The target is an HTH arsR-type domain-containing protein from Actinophytocola sp. The starting design is a 63-residue helical minibinder that the modelling cannot place on the target with confidence. Every structure and binding outcome here is computed, and none is measured.

Target sequence: MDHDEVAERRFDVSRALDNRVRLAVLCALAAGDVPVADLVERMGGTVPGHLTVLRAAGLVDTGLAGRVRLASLHVVALLRALDAVASVERQPSG

Starting design: MTTRSVAEAAFRLLKRLGSSRDDMLFLARIFLRAVQRDPDESPRFSRRYARFLELLIEEVRGS

The two are predicted to dock like this:
Amino acid sequence: MDHDEVAERRFDVSRALDNRVRLAVLCALAAGDVPVADLVERMGGTVPGHLTVLRAAGLVDTGLAGRVRLASLHVVALLRALDAVASVERQPSG
Amino acid sequence: MTTRSVAEAAFRLLKRLGSSRDDMLFLARIFLRAVQRDPDESPRFSRRYARFLELLIEEVRGS
Repeated sequence: MDHDEVAERRFDVSRALDNRVRLAVLCALAAGDVPVADLVERMGGTVPGHLTVLRAAGLVDTGLAGRVRLASLHVVALLRALDAVASVERQPSG
Repeated sequence: MTTRSVAEAAFRLLKRLGSSRDDMLFLARIFLRAVQRDPDESPRFSRRYARFLELLIEEVRGS
């Protein structure tokens, strides 16, 4: 019974992450919160709809003054690790 | 730093944050699928990140 609830929550998160724009939004939030207006300027007018999906899945929060942040430390950790992989690109393999 | 060393560090960080093994596998596989969905993207976007995610999954399974 409760096991099916966990699976449904993971399905909701999986669906929310299955979009290139939503992934780009999450990557933009990796360093800290960002105003919605800045996200719209960078990524276009579909961003508010994407934020609604991400918020419903529990992946982002929107605070006062319209600032958006990542709600999950696990997503933050993974996104920061992906960023570190990009930094490795500048160095020869060791 | 190598891609493998970054994956090992990511695994330790996720463990320190309290991520379960199942959650780590879930997240890594979802991001891997997303990274691989558009093969016409820059090679740096798909190949390098996919390798990192594969190594992270390997670390989680072998722990």

Each variant makes one substitution in the current lead, which is at first the starting design. Substitutions are always in the binder, and target residues are identified as such.

Problem: Indicate whether Ser19Asp raises, lowers or preserves predicted binding.

Solution: It lowers it. A small neutral loop residue becomes negatively charged, but neither design has a reliable pose, so no contact explains the drop.

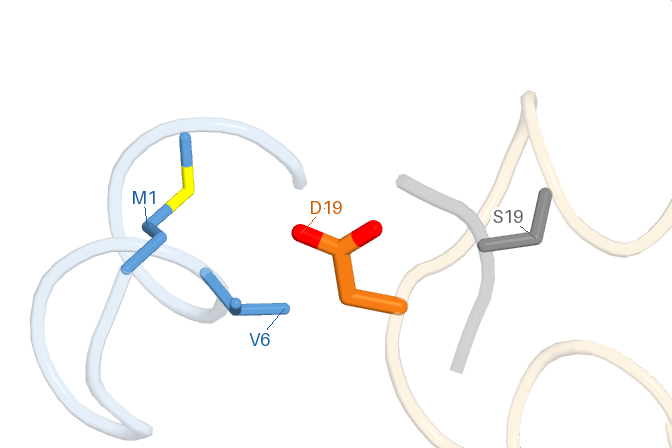
Ser19Asp near target Met1 and Val6, with the old binder laid onto the new pose, the old side chain gray, the new one orange and target residues blue. The close-ups each come from a single predicted structure, whose polar contacts are dashed; some don't hold up in repeat predictions, and the text doesn't count them.

Problem: Where is the Arg33Val variant predicted to land relative to the current lead?

Solution: Below it. Valine removes a charge from helix 2 and generally suits helices less well. Either could matter, though both poses are uncertain.

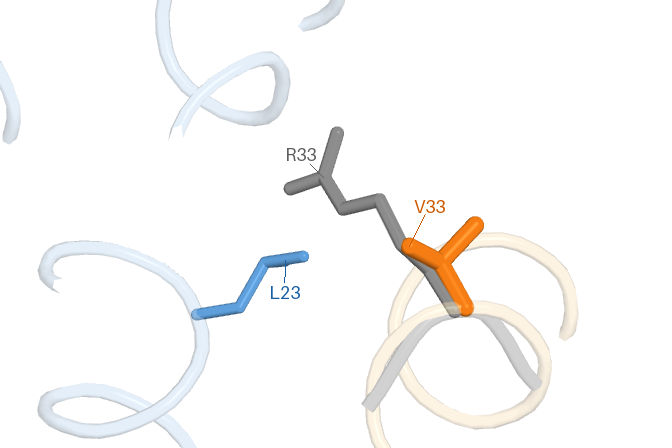
Arg33Val near target Leu23, with the old binder laid onto the new pose.

Problem: True or false: Leu14Thr is expected to favor binding.

Solution: False; it is expected to disfavor it. There are no dependable contacts to compare, but this helix 1 position may need leucine's hydrophobic character.

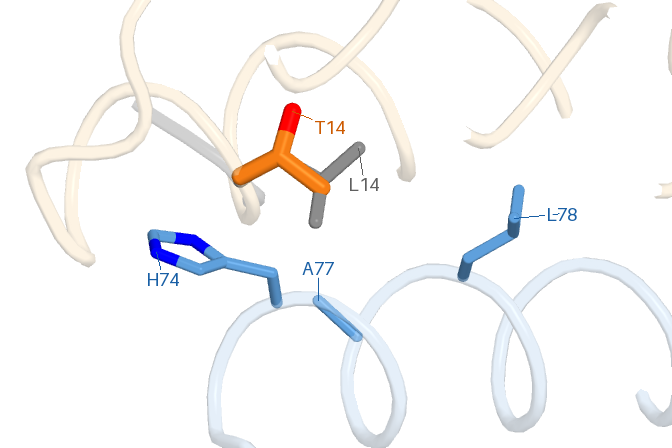
Leu14Thr with target His74, Ala77 and Leu78.

Problem: Evaluate Ser19Gln: is the modelled binder better, worse or equivalent?

Solution: Worse. The placement remains unresolved. Since glutamine, like aspartate, is larger than serine, the loop may prefer a small residue.

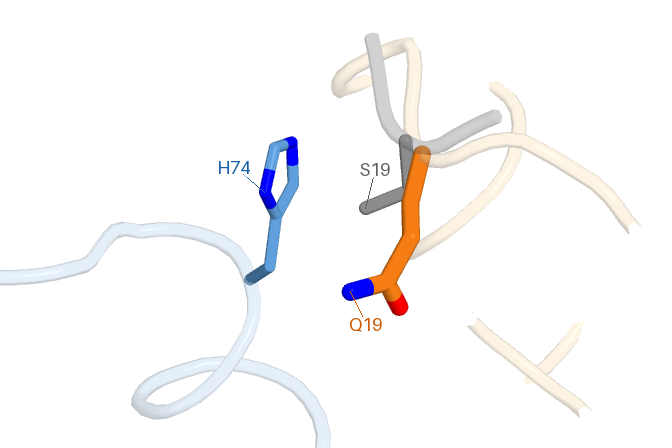
Ser19Gln with target His74.

Problem: Following Phe31Gln, how does predicted binding compare with that of the current lead?

Solution: It is weaker. Helix 2 trades an aromatic ring for a polar amide. Lost hydrophobic packing is a plausible cause, with no firm pose to confirm it.

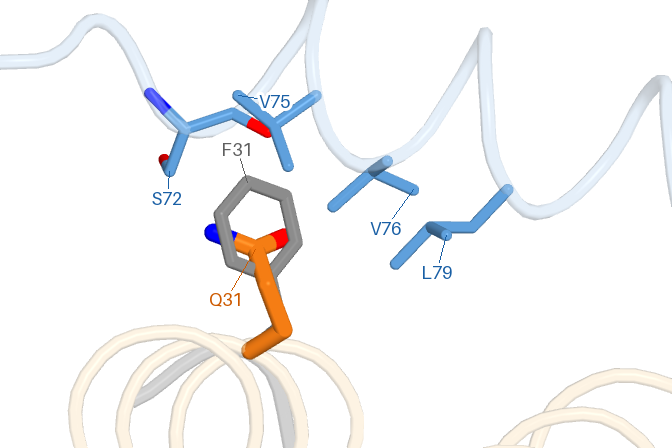
Phe31Gln near target Val75, Val76 and Leu79, with the old binder laid onto the new pose.

Problem: Determine whether computed binding rises after Phe26Thr.

Solution: No, it falls. Threonine offers helix 2 much less nonpolar surface, although the contacts are again unknown. The starting design remains the current lead.

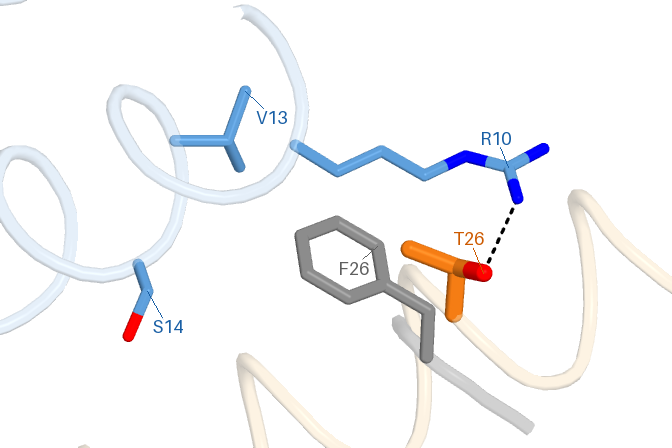
Phe26Thr with target Arg10, Val13 and Ser14.

Problem: Indicate whether Asp38Tyr raises, lowers or preserves predicted binding.

Solution: It raises it, and this variant becomes the current lead. The binder now takes a well-defined position, with loop residue Tyr38 resting against target Arg20 and Leu23. The ring probably supplies a broad packing surface that the short, charged aspartate lacks.

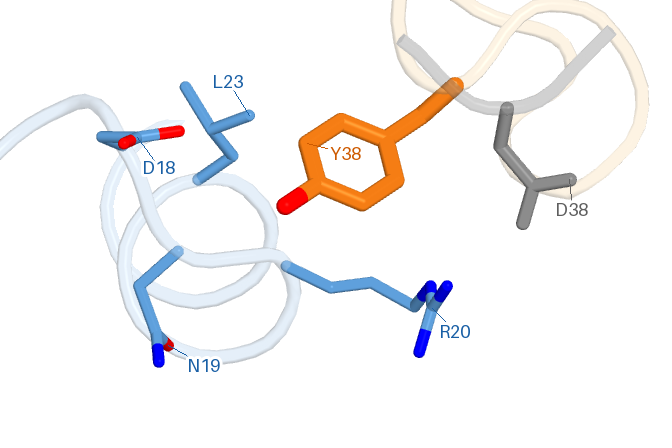
Asp38Tyr with target Asp18, Asn19, Arg20 and Leu23.

Problem: Where is the Leu17Trp variant predicted to land relative to the current lead?

Solution: Below it. Binder Leu17, in helix 1, lies against target Leu73 and His74, whereas the variant cannot be placed reliably. The indole may be too bulky for that spot.

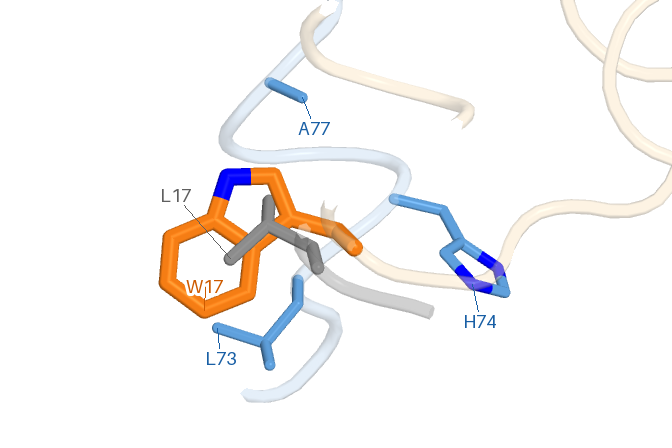
Leu17Trp with target Leu73, His74 and Ala77.

Problem: True or false: Leu27Ser is expected to favor binding.

Solution: False; it is expected to weaken it. Leu27, in helix 2, only grazes target His74 and Leu78, yet serine leaves the pose uncertain. Such light contact explains little, so leucine may instead support the binder's own fold.

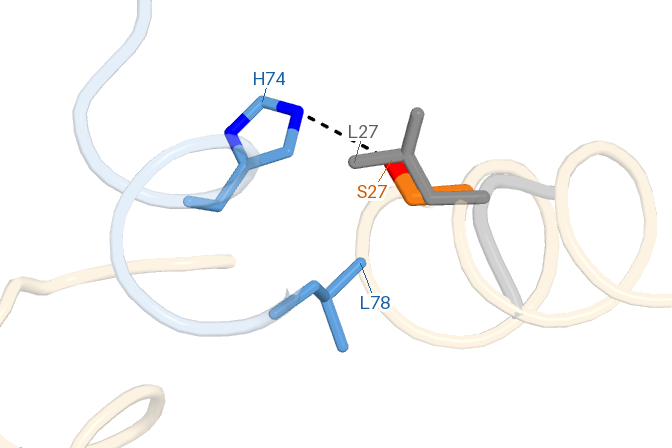
Leu27Ser with target His74 and Leu78.

Problem: Evaluate Ile30Phe: is the modelled binder better, worse or equivalent?

Solution: Worse. Ile30, in helix 2, sits against target Ser14 and Leu17, and with phenylalanine the binder loses its clear placement. This suggests too little room for a ring against the target helix.

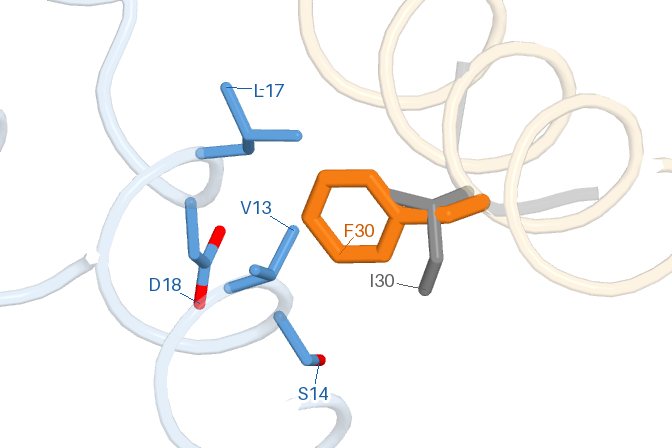
Ile30Phe with target Val13, Ser14, Leu17 and Asp18.

Problem: Following Ile30Val, how does predicted binding compare with that of the current lead?

Solution: It is stronger, and Val30 is carried forward. Valine keeps the contacts with target Ser14 and Leu17, while the backbone of binder Pro39 gains a hydrogen bond to target Arg20. Having one carbon fewer may let helix 2 and the following loop settle more snugly, consistent with the result for phenylalanine.

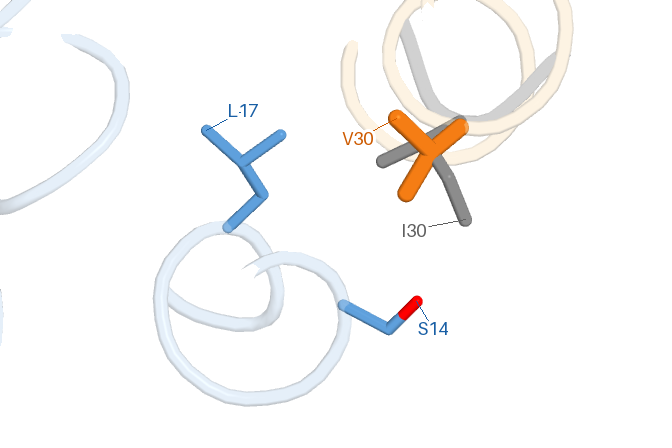
Ile30Val with target Ser14 and Leu17.

Problem: Determine whether computed binding rises after Tyr49Lys.

Solution: Yes, it rises sharply, and Lys49 joins the current lead. In helix 3, tyrosine touches target Leu82, Val85 and Ala86, while lysine touches only Leu82. The contacts alone do not explain so large a gain. A flexible chain may relieve crowding while laying its hydrocarbon portion against the leucine and turning its charge toward water.

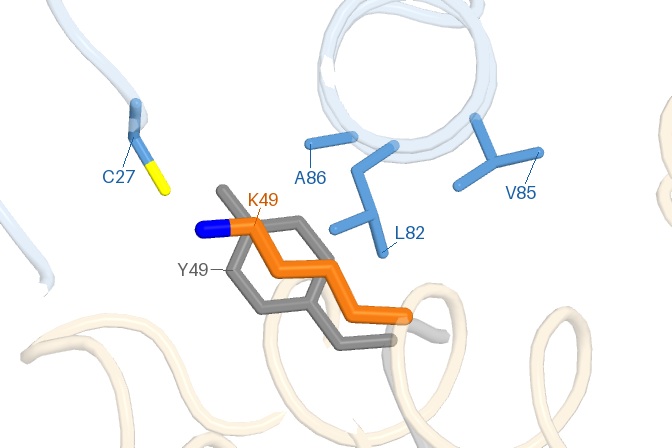
Tyr49Lys with target Cys27, Leu82, Val85 and Ala86.

Problem: Indicate whether Arg48Tyr raises, lowers or preserves predicted binding.

Solution: It lowers it greatly. Arg48, in helix 3, leans on target Val85, and the tyrosine variant has no trustworthy pose. A rigid ring may fit poorly near the end of this target helix, where a flexible, positive side chain is accommodated.

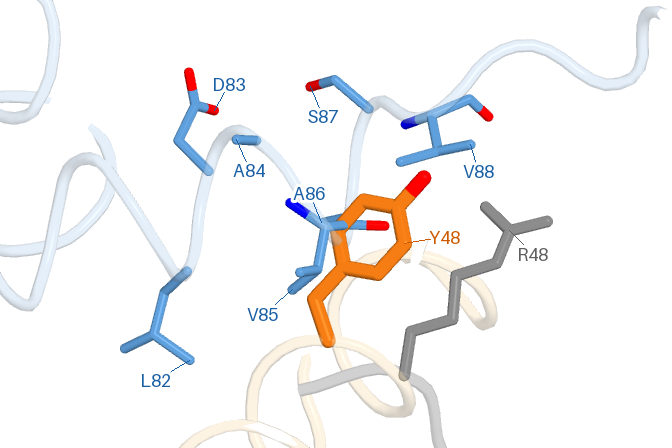
Arg48Tyr near target Val85, Ala86 and Ser87, with the variant laid onto the earlier design's pose.

Problem: Where is the Ser19Ala variant predicted to land relative to the current lead?

Solution: Above it, so Ala19 is kept. Serine scarcely reaches target His74, whereas alanine packs against it and forms a hydrogen bond to it through the binder's backbone. Taken with aspartate and glutamine, this suggests that a small nonpolar residue lets the loop approach most closely.

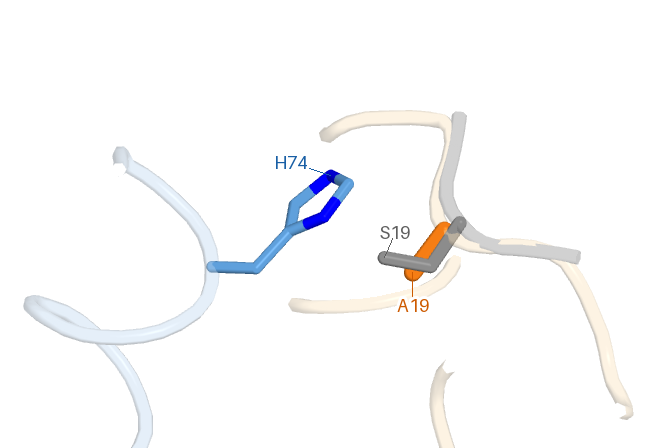
Ser19Ala with target His74.

Problem: True or false: Tyr38Lys is expected to favor binding.

Solution: False; it is expected to disfavor it. In the current lead, Tyr38 hydrogen-bonds to both the backbone and side chain of target Asp18 and lies along target Asp18, Asn19 and Arg20. Lysine retains only the Arg20 contact. Binder Ala34 also loses target Leu23, and Pro39 loses its hydrogen bond. New packing of binder Leu14 and Leu27 against target Leu78 apparently cannot make up for the ring and its hydroxyl.

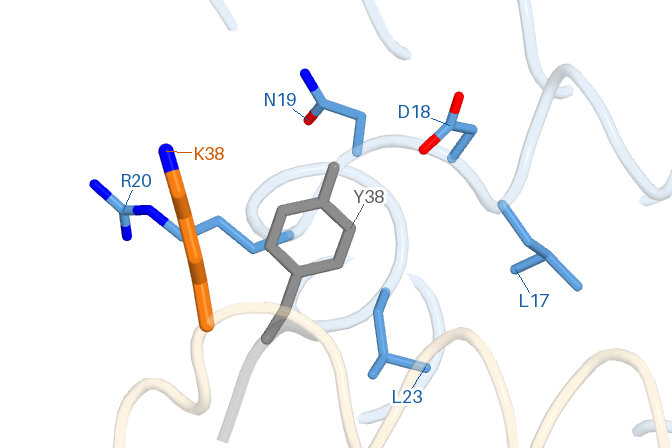
Tyr38Lys with target Asp18, Asn19, Arg20 and Leu23.

Problem: Evaluate Leu14Arg: is the modelled binder better, worse or equivalent?

Solution: Far worse. Leu14 rests on target His74, while arginine finds no lasting partner on the target. Binder Leu53 gains contact with target Leu78, but binder Val6 loses target Ala81, and the hydrogen bonds from Ala19 and Arg48 to target His74 and Ala86, respectively, disappear. As with threonine, a polar replacement may unsettle the seating of helix 1.

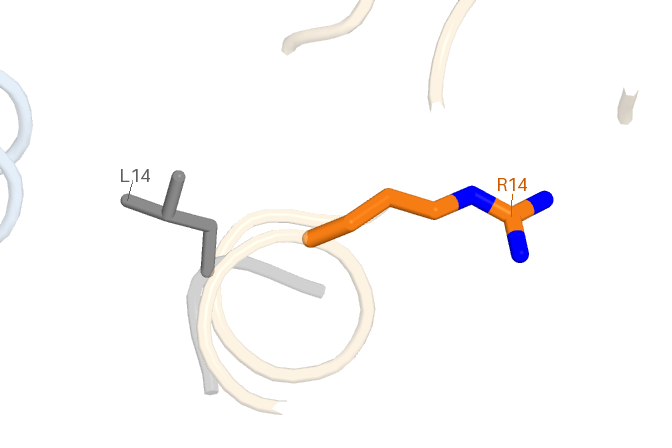
Leu14Arg, with the old binder laid onto the new pose and no target residue close enough to draw.

Problem: Following Thr3Val, how does predicted binding compare with that of the current lead?

Solution: It is comparable, and Thr3 stays. Both residues merely brush target Val85 from the start of helix 1, so exchanging a hydroxyl for a methyl probably changes little at the interface.

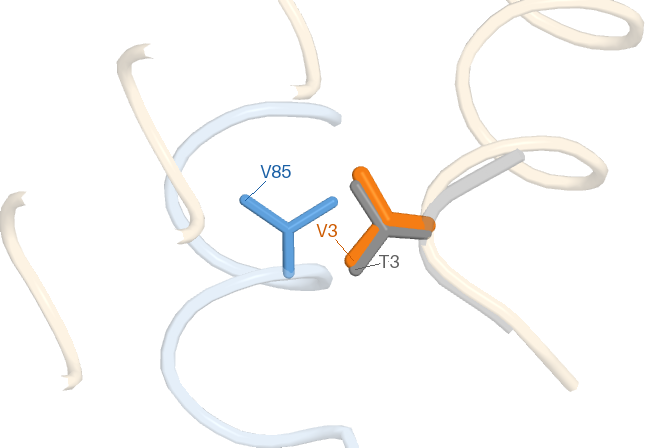
Thr3Val with target Val85.

Problem: Determine whether computed binding rises after Arg48Lys.

Solution: No, it stays about level, and Arg48 is retained. Arginine hydrogen-bonds to the backbone of target Ala86, while lysine makes only glancing contact with target Val85. That bond appears dispensable, at least when the side chain remains flexible and positive.

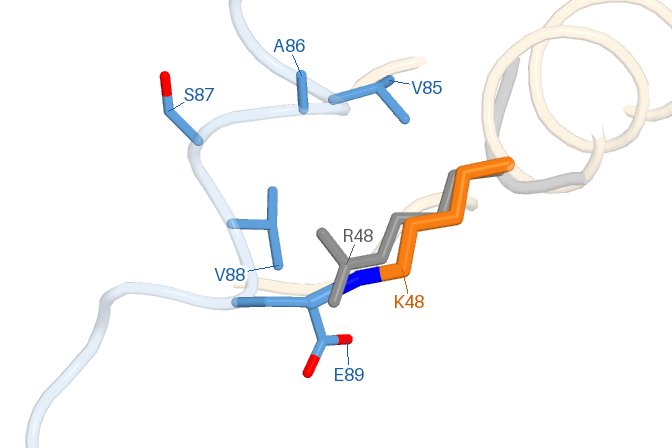
Arg48Lys with target Val85, Ala86 and Glu89.

Problem: Indicate whether Phe45Asn raises, lowers or preserves predicted binding.

Solution: It roughly preserves it, and the current lead is unchanged. Both helix 3 residues contact target Ala86, although the variant loses the hydrogen bond from binder Arg48 to that residue's backbone. An aromatic ring seems unnecessary here.

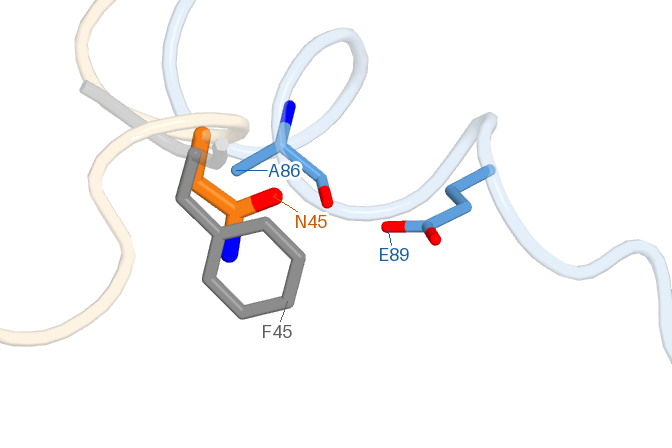
Phe45Asn with target Ala86 and Glu89.

The best design overall combines Asp38Tyr, Ile30Val, Tyr49Lys and Ser19Ala. It is predicted to bind far better than the starting design, through a confidently modelled interface.

Final design: MTTRSVAEAAFRLLKRLGASRDDMLFLARVFLRAVQRYPDESPRFSRRKARFLELLIEEVRGS

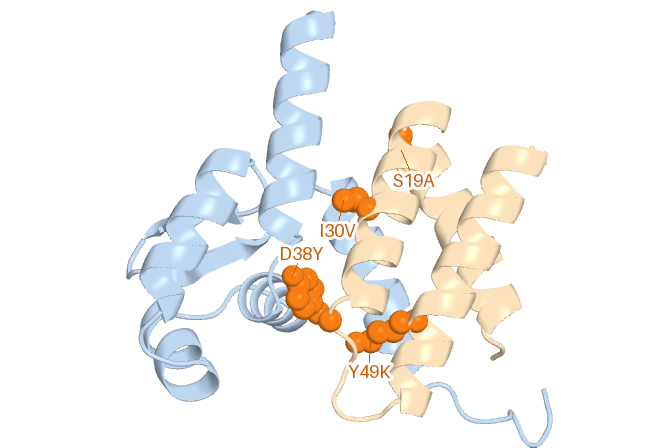
The final complex, with the target pale blue, the binder pale orange and the side chains that differ from the start as orange spheres.

Against this target, the predictions favor a hydrophobic binding face bordered by polar contacts. Binder Phe31 meets target Leu17, Leu23, Leu26, Leu78 and Leu79, while binder Phe52 covers target Leu78, Ala81, Leu82 and Val85. Binder Phe26 lies against target Arg10 and Val13, and the binder's leucines at 14 and 17 engage target His74. Salt bridges link binder Asp23 to target Arg10 and binder Arg37 to target Asp18, though no variant tests these or Phe52.

The favored side chains around that face are tyrosine at 38, for packing and hydrogen bonding along the target loop at Asp18, small nonpolar alanine at 19 and valine at 30, and flexible, positive residues at 48 and 49. Positions 3 and 45 tolerate the substitutions tried. The predictions argue against aromatic bulk at 17, 30, 48 and 49, polar replacements at 14, 26, 27 and 31, larger polar residues at 19, valine at 33, and aspartate or lysine at 38.